The binder, a nanobody, covered a patch of β-strands and two adjoining loops on the UPF0235 protein ENS62_16335 from Verrucomicrobiota. This surface combined leucines and a loop proline with charged arginine and glutamate side chains.

Target sequence: MAPNAKLNREAGELPAYLRVCPGGVSLAVKVQPRASRNEIGEAAGGELKIKVTAPPVECAANEGLREFLAEILECPKSAVTLLRGETSRHKLVLVRGLSASAVAGKLARRT

Starting nanobody: QVQLVESGGGLVQPGRSLRLSCAASGYTDSINLYAWYRQAPGKQRELVASIFTGDYTDYADSVKGRFTISRDNGKNTVYLQMNSLKPEDTAVYYCNVNMSEYWGQGTQVTVSS

Here is the predicted structure of the unmutated complex.
Amino acid sequence: MAPNAKLNREAGELPAYLRVCPGGVSLAVKVQPRASRNEIGEAAGGELKIKVTAPPVECAANEGLREFLAEILECPKSAVTLLRGETSRHKLVLVRGLSASAVAGKLARRT
Amino acid sequence: QVQLVESGGGLVQPGRSLRLSCAASGYTDSINLYAWYRQAPGKQRELVASIFTGDYTDYADSVKGRFTISRDNGKNTVYLQMNSLKPEDTAVYYCNVNMSEYWGQGTQVTVSS
């Protein structure tokens, strides 16, 4: 189930955690490290929860997040960039090279 | 604290060029996205150009071929080279980094004969 992945043609119906922005699509996430597996969690408060197996050390968690998102989005890791929140579980990620609807669809398939 | 200082604006005749600069300071995260916006009187602020890590650039259709965004790695500075200026380019130009909510004072560009 992907309640925030309403896939349609209008920007006003994107999930709250996605925005079209300069350079691509921004994705607001809350990261949970040390999970038993990488997975997409529920959306809440305008953020998408993403569980990563990496330990709760900022560099490892950030790298684990980028790797997992690149896998889900079927894009190079270089297309996934952490814009804000390097030392916070609340992060803003930029995805380049995909439309907002494509990002929403790919995330919905992994819930 | 984050500070953004735009400079390089001025009054020029149509067809002339200007080069804008923006220095960012106080930013604790790495800067991966620079953008230039502009706001003309009575209009909403609009995206002009952006430059992303890996040298990916994007431009508004109205400025493609005339404006060039660039950055100085290691100096937290972004530039906008504006050639073949038109009266329609008249606006206050602002830079932004990493989609932050902080904005500088901007720099005025006026293109008038």

All structures and binding effects are model predictions, and experiments might show otherwise. Residues are numbered sequentially along each chain, not by an antibody scheme. Each round mutated the best binder so far, termed the parent sequence.

Round 1 changed aspartate 29 to arginine in CDR1, where the aspartate lay against target Arg84 and the like-charged Glu86. Carrying this mutation, the binder formed a weaker predicted interaction than the parent sequence. It could not be placed reliably; repulsion from target Arg84 may have outweighed any attraction to Glu86.

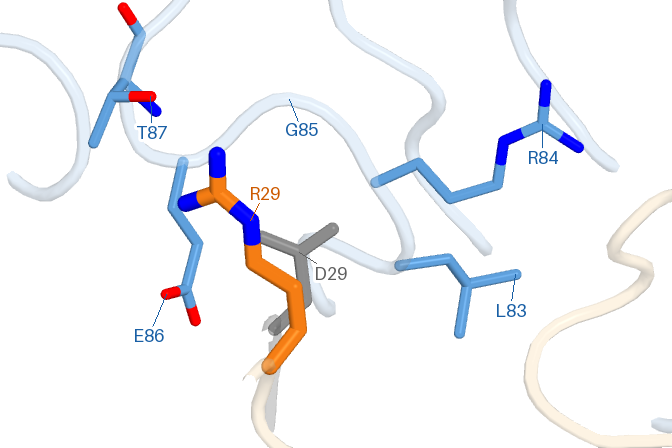
Aspartate 29 (gray) to arginine (orange), overlaid on the parent pose, with target Arg84, Gly85 and Glu86 in blue. These views use one predicted model apiece and draw its polar contacts as dashes; some don't hold up in repeat predictions, and the text doesn't count them.

Round 2 changed aspartate 58 to glutamate at a CDR2 position that grazed target Gly23. Following this mutation, the target was predicted to be bound about as well as before, and the parent sequence stayed. The longer side chain hydrogen-bonded to the Gly23 backbone, apparently to little benefit.

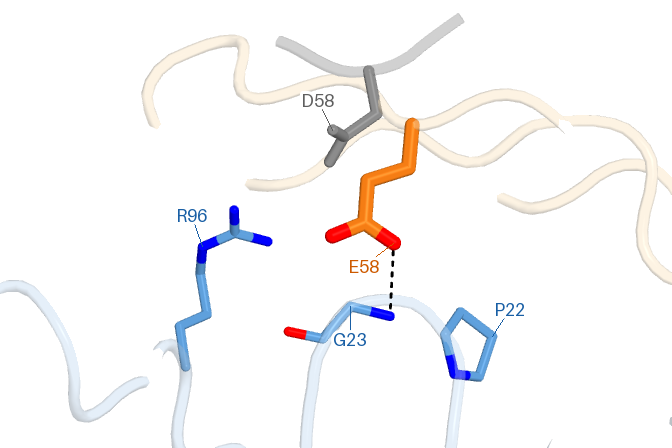
Aspartate 58 to glutamate, with target Pro22, Gly23 and Arg96.

Round 3 changed asparagine 32 to lysine in CDR1. The asparagine contacted target Thr81 and hydrogen-bonded to the Leu82 backbone. This variant was a far stronger predicted binder and became the parent sequence. Lysine kept both contacts and added a salt bridge to target Glu86, the likely source of the gain. Binder Asn98 also exchanged packing against target Leu83 for a backbone hydrogen bond to Arg84.

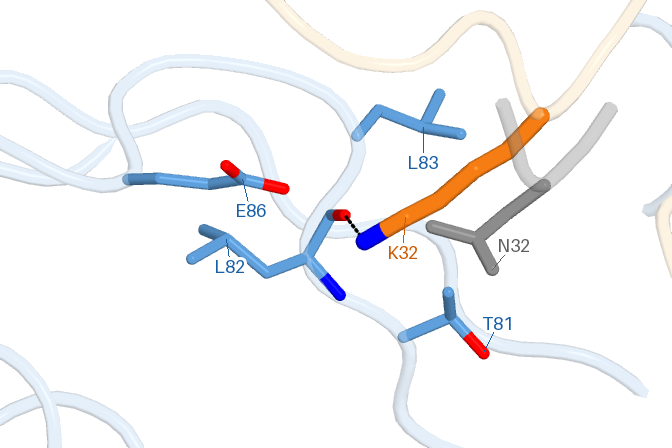
Asparagine 32 to lysine, with target Thr81, Leu82 and Glu86.

Round 4 combined aspartate 55 to glycine with aspartate 58 to asparagine; neither CDR2 residue steadily touched the target in this parent. With both, the binder formed a weaker computed interaction and was discarded. Asn58 brushed target Gly23, while binder Leu33 lost target Pro22 and binder Phe52 lost target Thr81. Glycine may have loosened the loop.

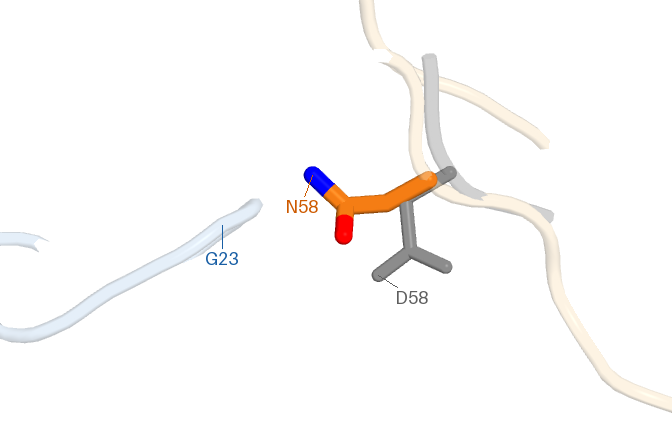
Aspartate 58 to asparagine, with target Gly23.

Round 5 changed aspartate 29 to proline, near target Glu86, and serine 50 to alanine, where CDR2 skimmed target Pro22 and Gly23. The target was then predicted to be bound less well, and neither mutation was kept. Ala50 rested against target Pro22, Pro29 made no lasting contact, and the pose shifted, with binder Phe52 leaving target Thr81 and meeting Pro22 and Gly23. The rigid proline may have distorted CDR1.

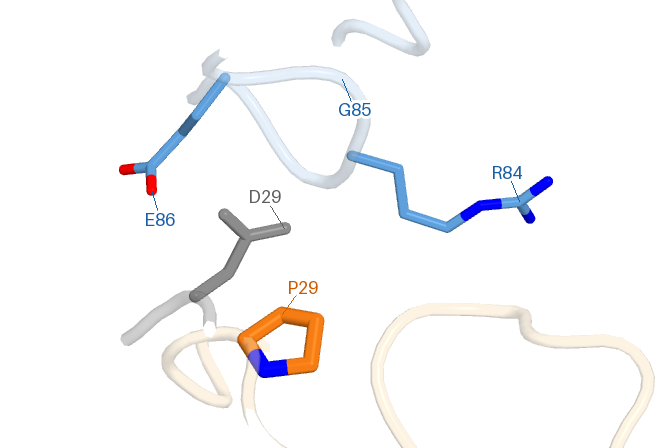
Aspartate 29 to proline, with target Arg84, Gly85 and Glu86.

Round 6 changed phenylalanine 52 to leucine and glycine 54 to glutamine in CDR2, and methionine 99 to isoleucine in CDR3. Phe52 had touched target Thr81, Leu94 and Arg96, Gly54 nothing steadily, and Met99 target Cys21, Ser26, Leu83 and Leu92. The variant was a stronger predicted binder and was carried forward. Leu52 retained only target Leu94, Gln54 stayed free, and Ile99 retained target Cys21, Leu83 and a backbone hydrogen bond to Arg84. Binder Lys32 gained target Leu83, but the contacts did not readily explain the improvement.

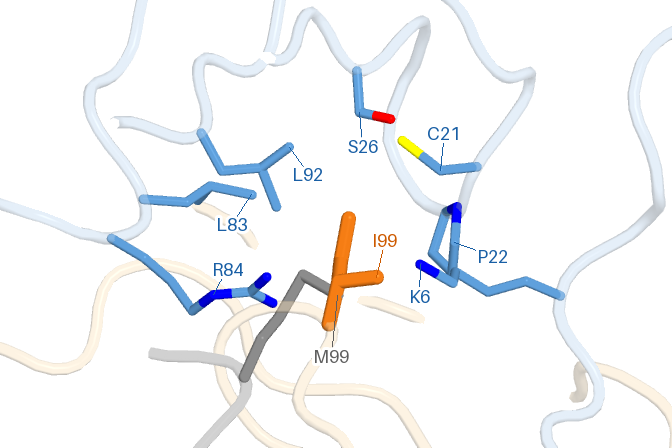
Methionine 99 to isoleucine, with target Cys21, Ser26, Leu83 and Leu92.

Round 7 changed tyrosine 56 to glutamine, against target Gly23 and Arg96, and serine 100 to tyrosine, lightly touching target Arg84. Carrying both, the binder roughly matched the parent sequence in predicted strength and was not adopted. Gln56 kept only target Arg96. Tyr100 leaned on target Arg84 while binder Asn98 lost its backbone bond there, so gains and losses perhaps cancelled.

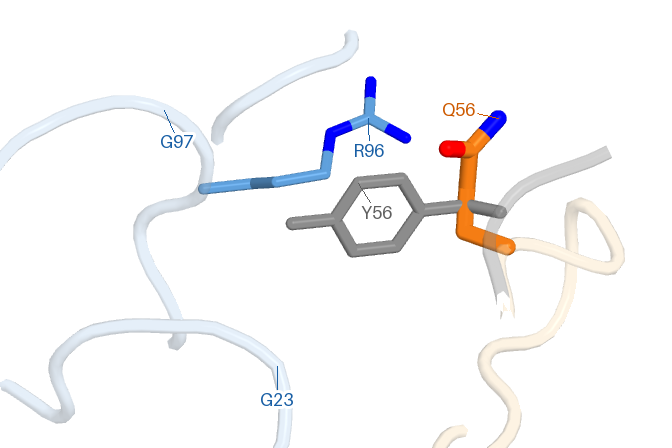
Tyrosine 56 to glutamine, with target Gly23 and Arg96.

Round 8 changed serine 30 to alanine, lysine 32 to tyrosine and isoleucine 99 to tryptophan. The first two had bonded to target Glu86, and the third had touched Cys21 and Leu83. Following these mutations, predicted binding was far worse, and the parent sequence stood. No reliable complex emerged, plausibly because target Glu86 had lost both partners.

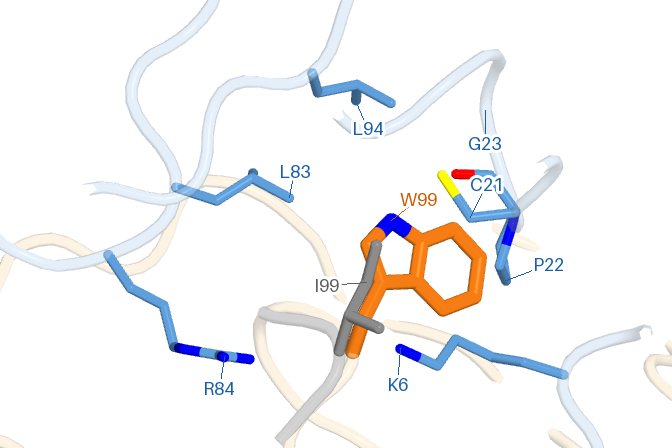
Isoleucine 99 to tryptophan, overlaid on the parent pose, with target Cys21, Pro22 and Leu83.

Round 9 changed serine 30 to valine, serine 50 to leucine and isoleucine 99 to leucine, which had respectively contacted target Glu86, Pro22, and Cys21 with Leu83. The variant was a weaker predicted binder and was dropped. Both leucines and binder Tyr37 met target Pro22, but binder Leu33 lost it. The valine side chain could not hydrogen-bond to target Glu86, which probably contributed.

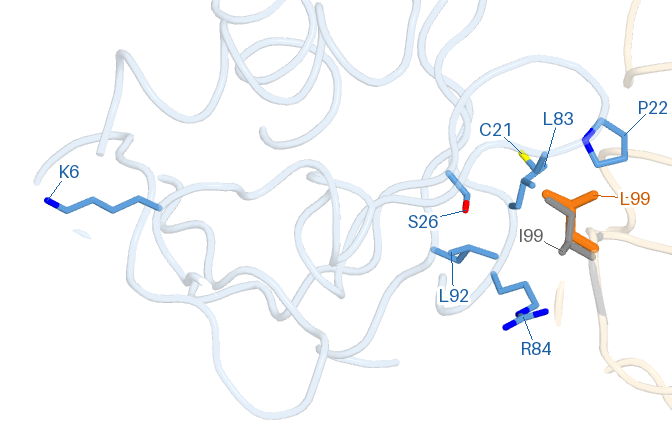
Isoleucine 99 to leucine, with target Cys21, Pro22 and Leu83.

Round 10 paired serine 50 to lysine, beside target Pro22, with isoleucine 99 to leucine, beside target Cys21 and Leu83. This binder formed a much weaker modelled interaction and was rejected. Lys50 hydrogen-bonded to the target Pro22 backbone and Leu99 added target Leu92, but the pose moved and binder Leu33 again lost Pro22. A long, charged side chain may have fitted poorly against the proline.

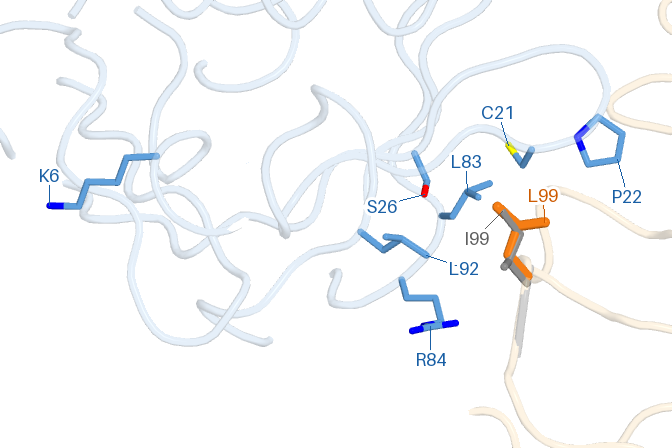
Isoleucine 99 to leucine, with target Cys21, Leu83 and Leu92.

Round 11 changed lysine 32 to aspartate, at the salt bridge with target Glu86, and isoleucine 99 to methionine, beside target Cys21 and Leu83. Afterwards the target was predicted to be bound far worse, so neither was retained. Met99 regained its earlier contacts, whereas Asp32 kept only target Thr81. Charge reversal near Glu86 was the likelier cause.

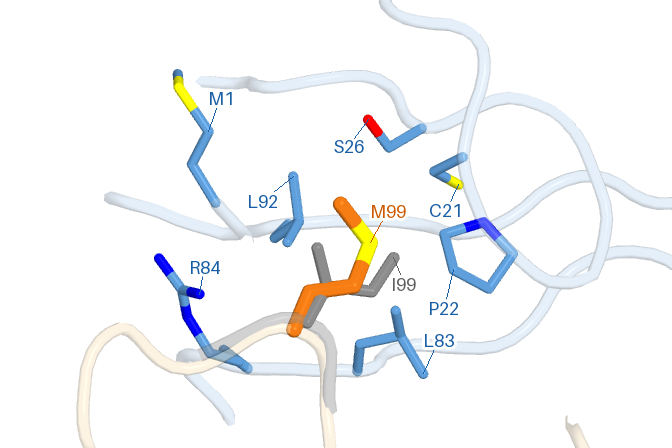
Isoleucine 99 to methionine, with target Cys21, Ser26, Leu83 and Leu92.

Round 12 tested aspartate 58 to asparagine alone, at a position without stable target contact. The variant was about equally effective as a predicted binder, leaving the parent sequence unchanged. Asn58 only grazed target Gly23. This pointed to Gly55 as the liability in round 4, although the parents differed.

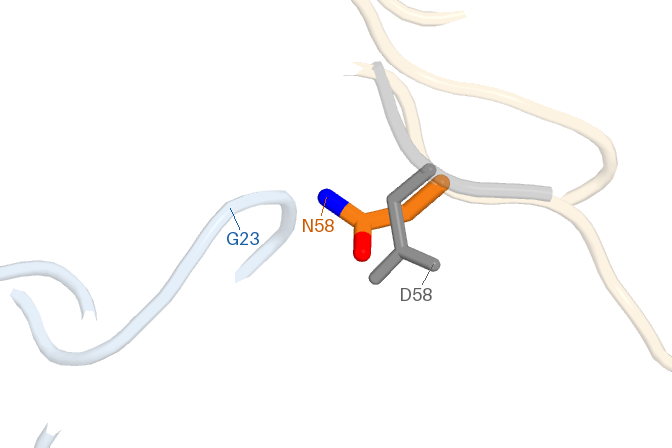
Aspartate 58 to asparagine, with target Gly23.

Round 13 changed threonine 53 to isoleucine, at a CDR2 position without steady contact, and isoleucine 99 to tryptophan, against target Cys21 and Leu83. Carrying both, the binder formed a stronger predicted interaction and became the parent sequence. In a shifted pose, Trp99 covered target Arg19, Cys21, Pro22 and Ser26, Ile53 brushed target Thr81, and binder Ser30 added a backbone bond to target Glu86. The broad indole ring plausibly helped, though it was not tested alone, and the loss in round 8 now seemed attributable to the CDR1 mutations.

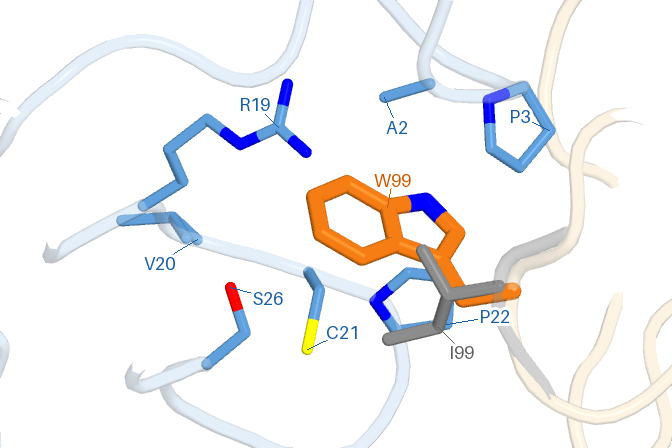
Isoleucine 99 to tryptophan, with target Arg19, Cys21, Pro22 and Ser26.

Round 14 changed lysine 32 to isoleucine and tyrosine 56 to arginine. The lysine had engaged target Thr81, Leu82 and Glu86, and the tyrosine had hydrogen-bonded to target Arg96. Following these mutations, computed binding was far poorer, and both were discarded. No dependable pose was found; isoleucine could not form the salt bridge, and the arginine may have repelled target Arg96.

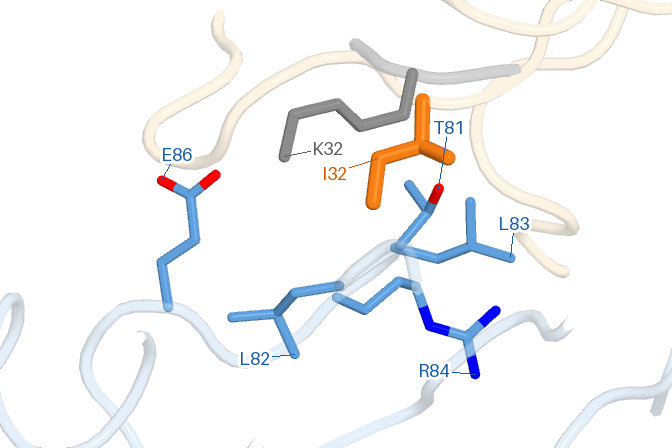
Lysine 32 to isoleucine, overlaid on the parent pose, with target Thr81, Leu82 and Glu86.

Round 15 changed aspartate 29 to glycine, leucine 33 to tyrosine and tyrosine 56 to alanine. Asp29 had bonded to the target backbone at Gly85 and Glu86, Leu33 had touched target Pro22 and Leu83, and Tyr56 target Arg96. The variant was a far weaker predicted binder and was set aside. Its placement was uncertain, and lost hydrogen bonds or crowding by Tyr33 could have been responsible.

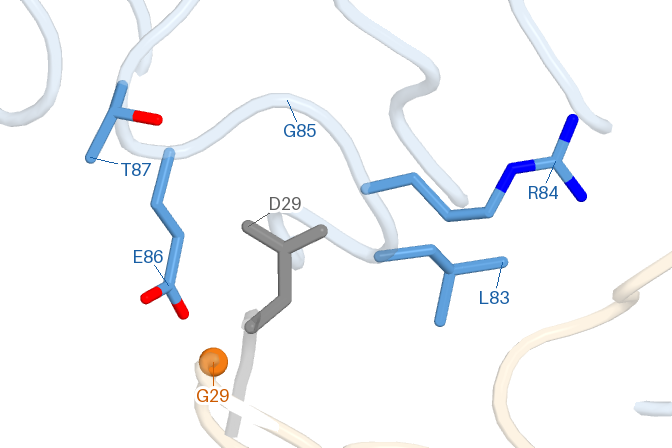
Aspartate 29 to glycine, overlaid on the parent pose, with target Arg84, Gly85 and Glu86.

Round 16 changed serine 50 to glutamate, lightly touching target Pro22 and Gly23, and asparagine 96 to arginine, a CDR3 position without lasting contact. With these, the binder formed a far weaker predicted interaction, and the parent sequence remained. No trustworthy pose resulted; larger, charged residues may have been hard to accommodate.

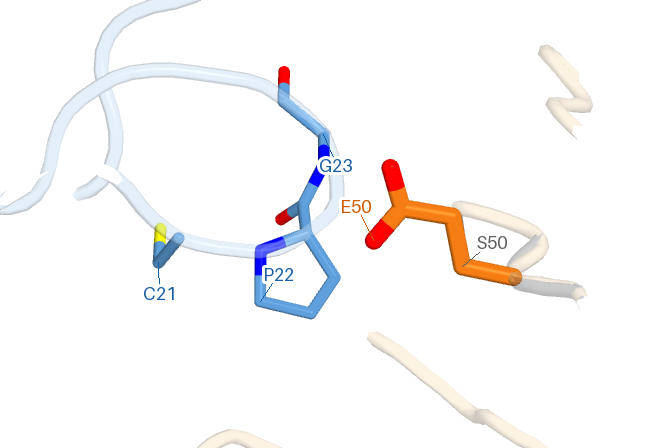
Serine 50 to glutamate, overlaid on the parent pose, with target Cys21, Pro22 and Gly23.

The best design came from round 13 and carried Lys32, Leu52, Ile53, Gln54 and Trp99. It was predicted to bind far better than the starting nanobody, through a confidently modelled interface.

Final nanobody: QVQLVESGGGLVQPGRSLRLSCAASGYTDSIKLYAWYRQAPGKQRELVASILIQDYTDYADSVKGRFTISRDNGKNTVYLQMNSLKPEDTAVYYCNVNWSEYWGQGTQVTVSS

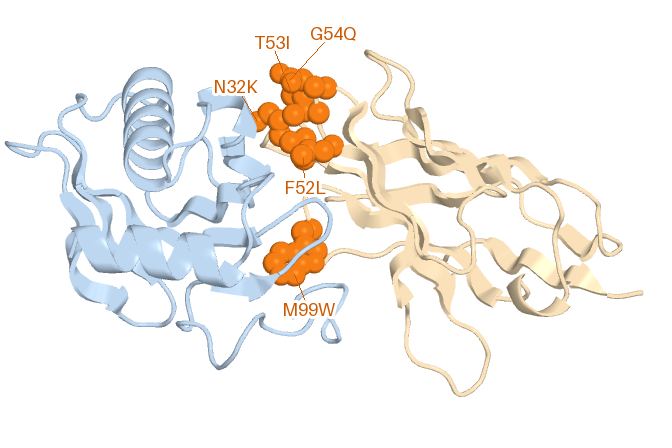
The final complex, with the target pale blue, the binder pale orange and side chains differing from the start as orange spheres.

The predictions favored, most clearly, a lysine at binder position 32 pairing with target Glu86, supported by hydrogen bonds from the short, polar Asp29 and Ser30 to the same loop. They also favored hydrophobic cover, with binder Leu33 and Leu47 on target Pro22, Leu52 on target Leu94, and a large side chain such as Trp99 over target Cys21. Binder Asn98 hydrogen-bonded to target Leu83 and Arg84, and Tyr56 to target Arg96, whereas position 58 tolerated conservative changes. The predictions disfavored arginine at binder position 29 and, although tested only in combinations, replacing Ser30 or Lys32 or placing bulky or charged residues at position 50.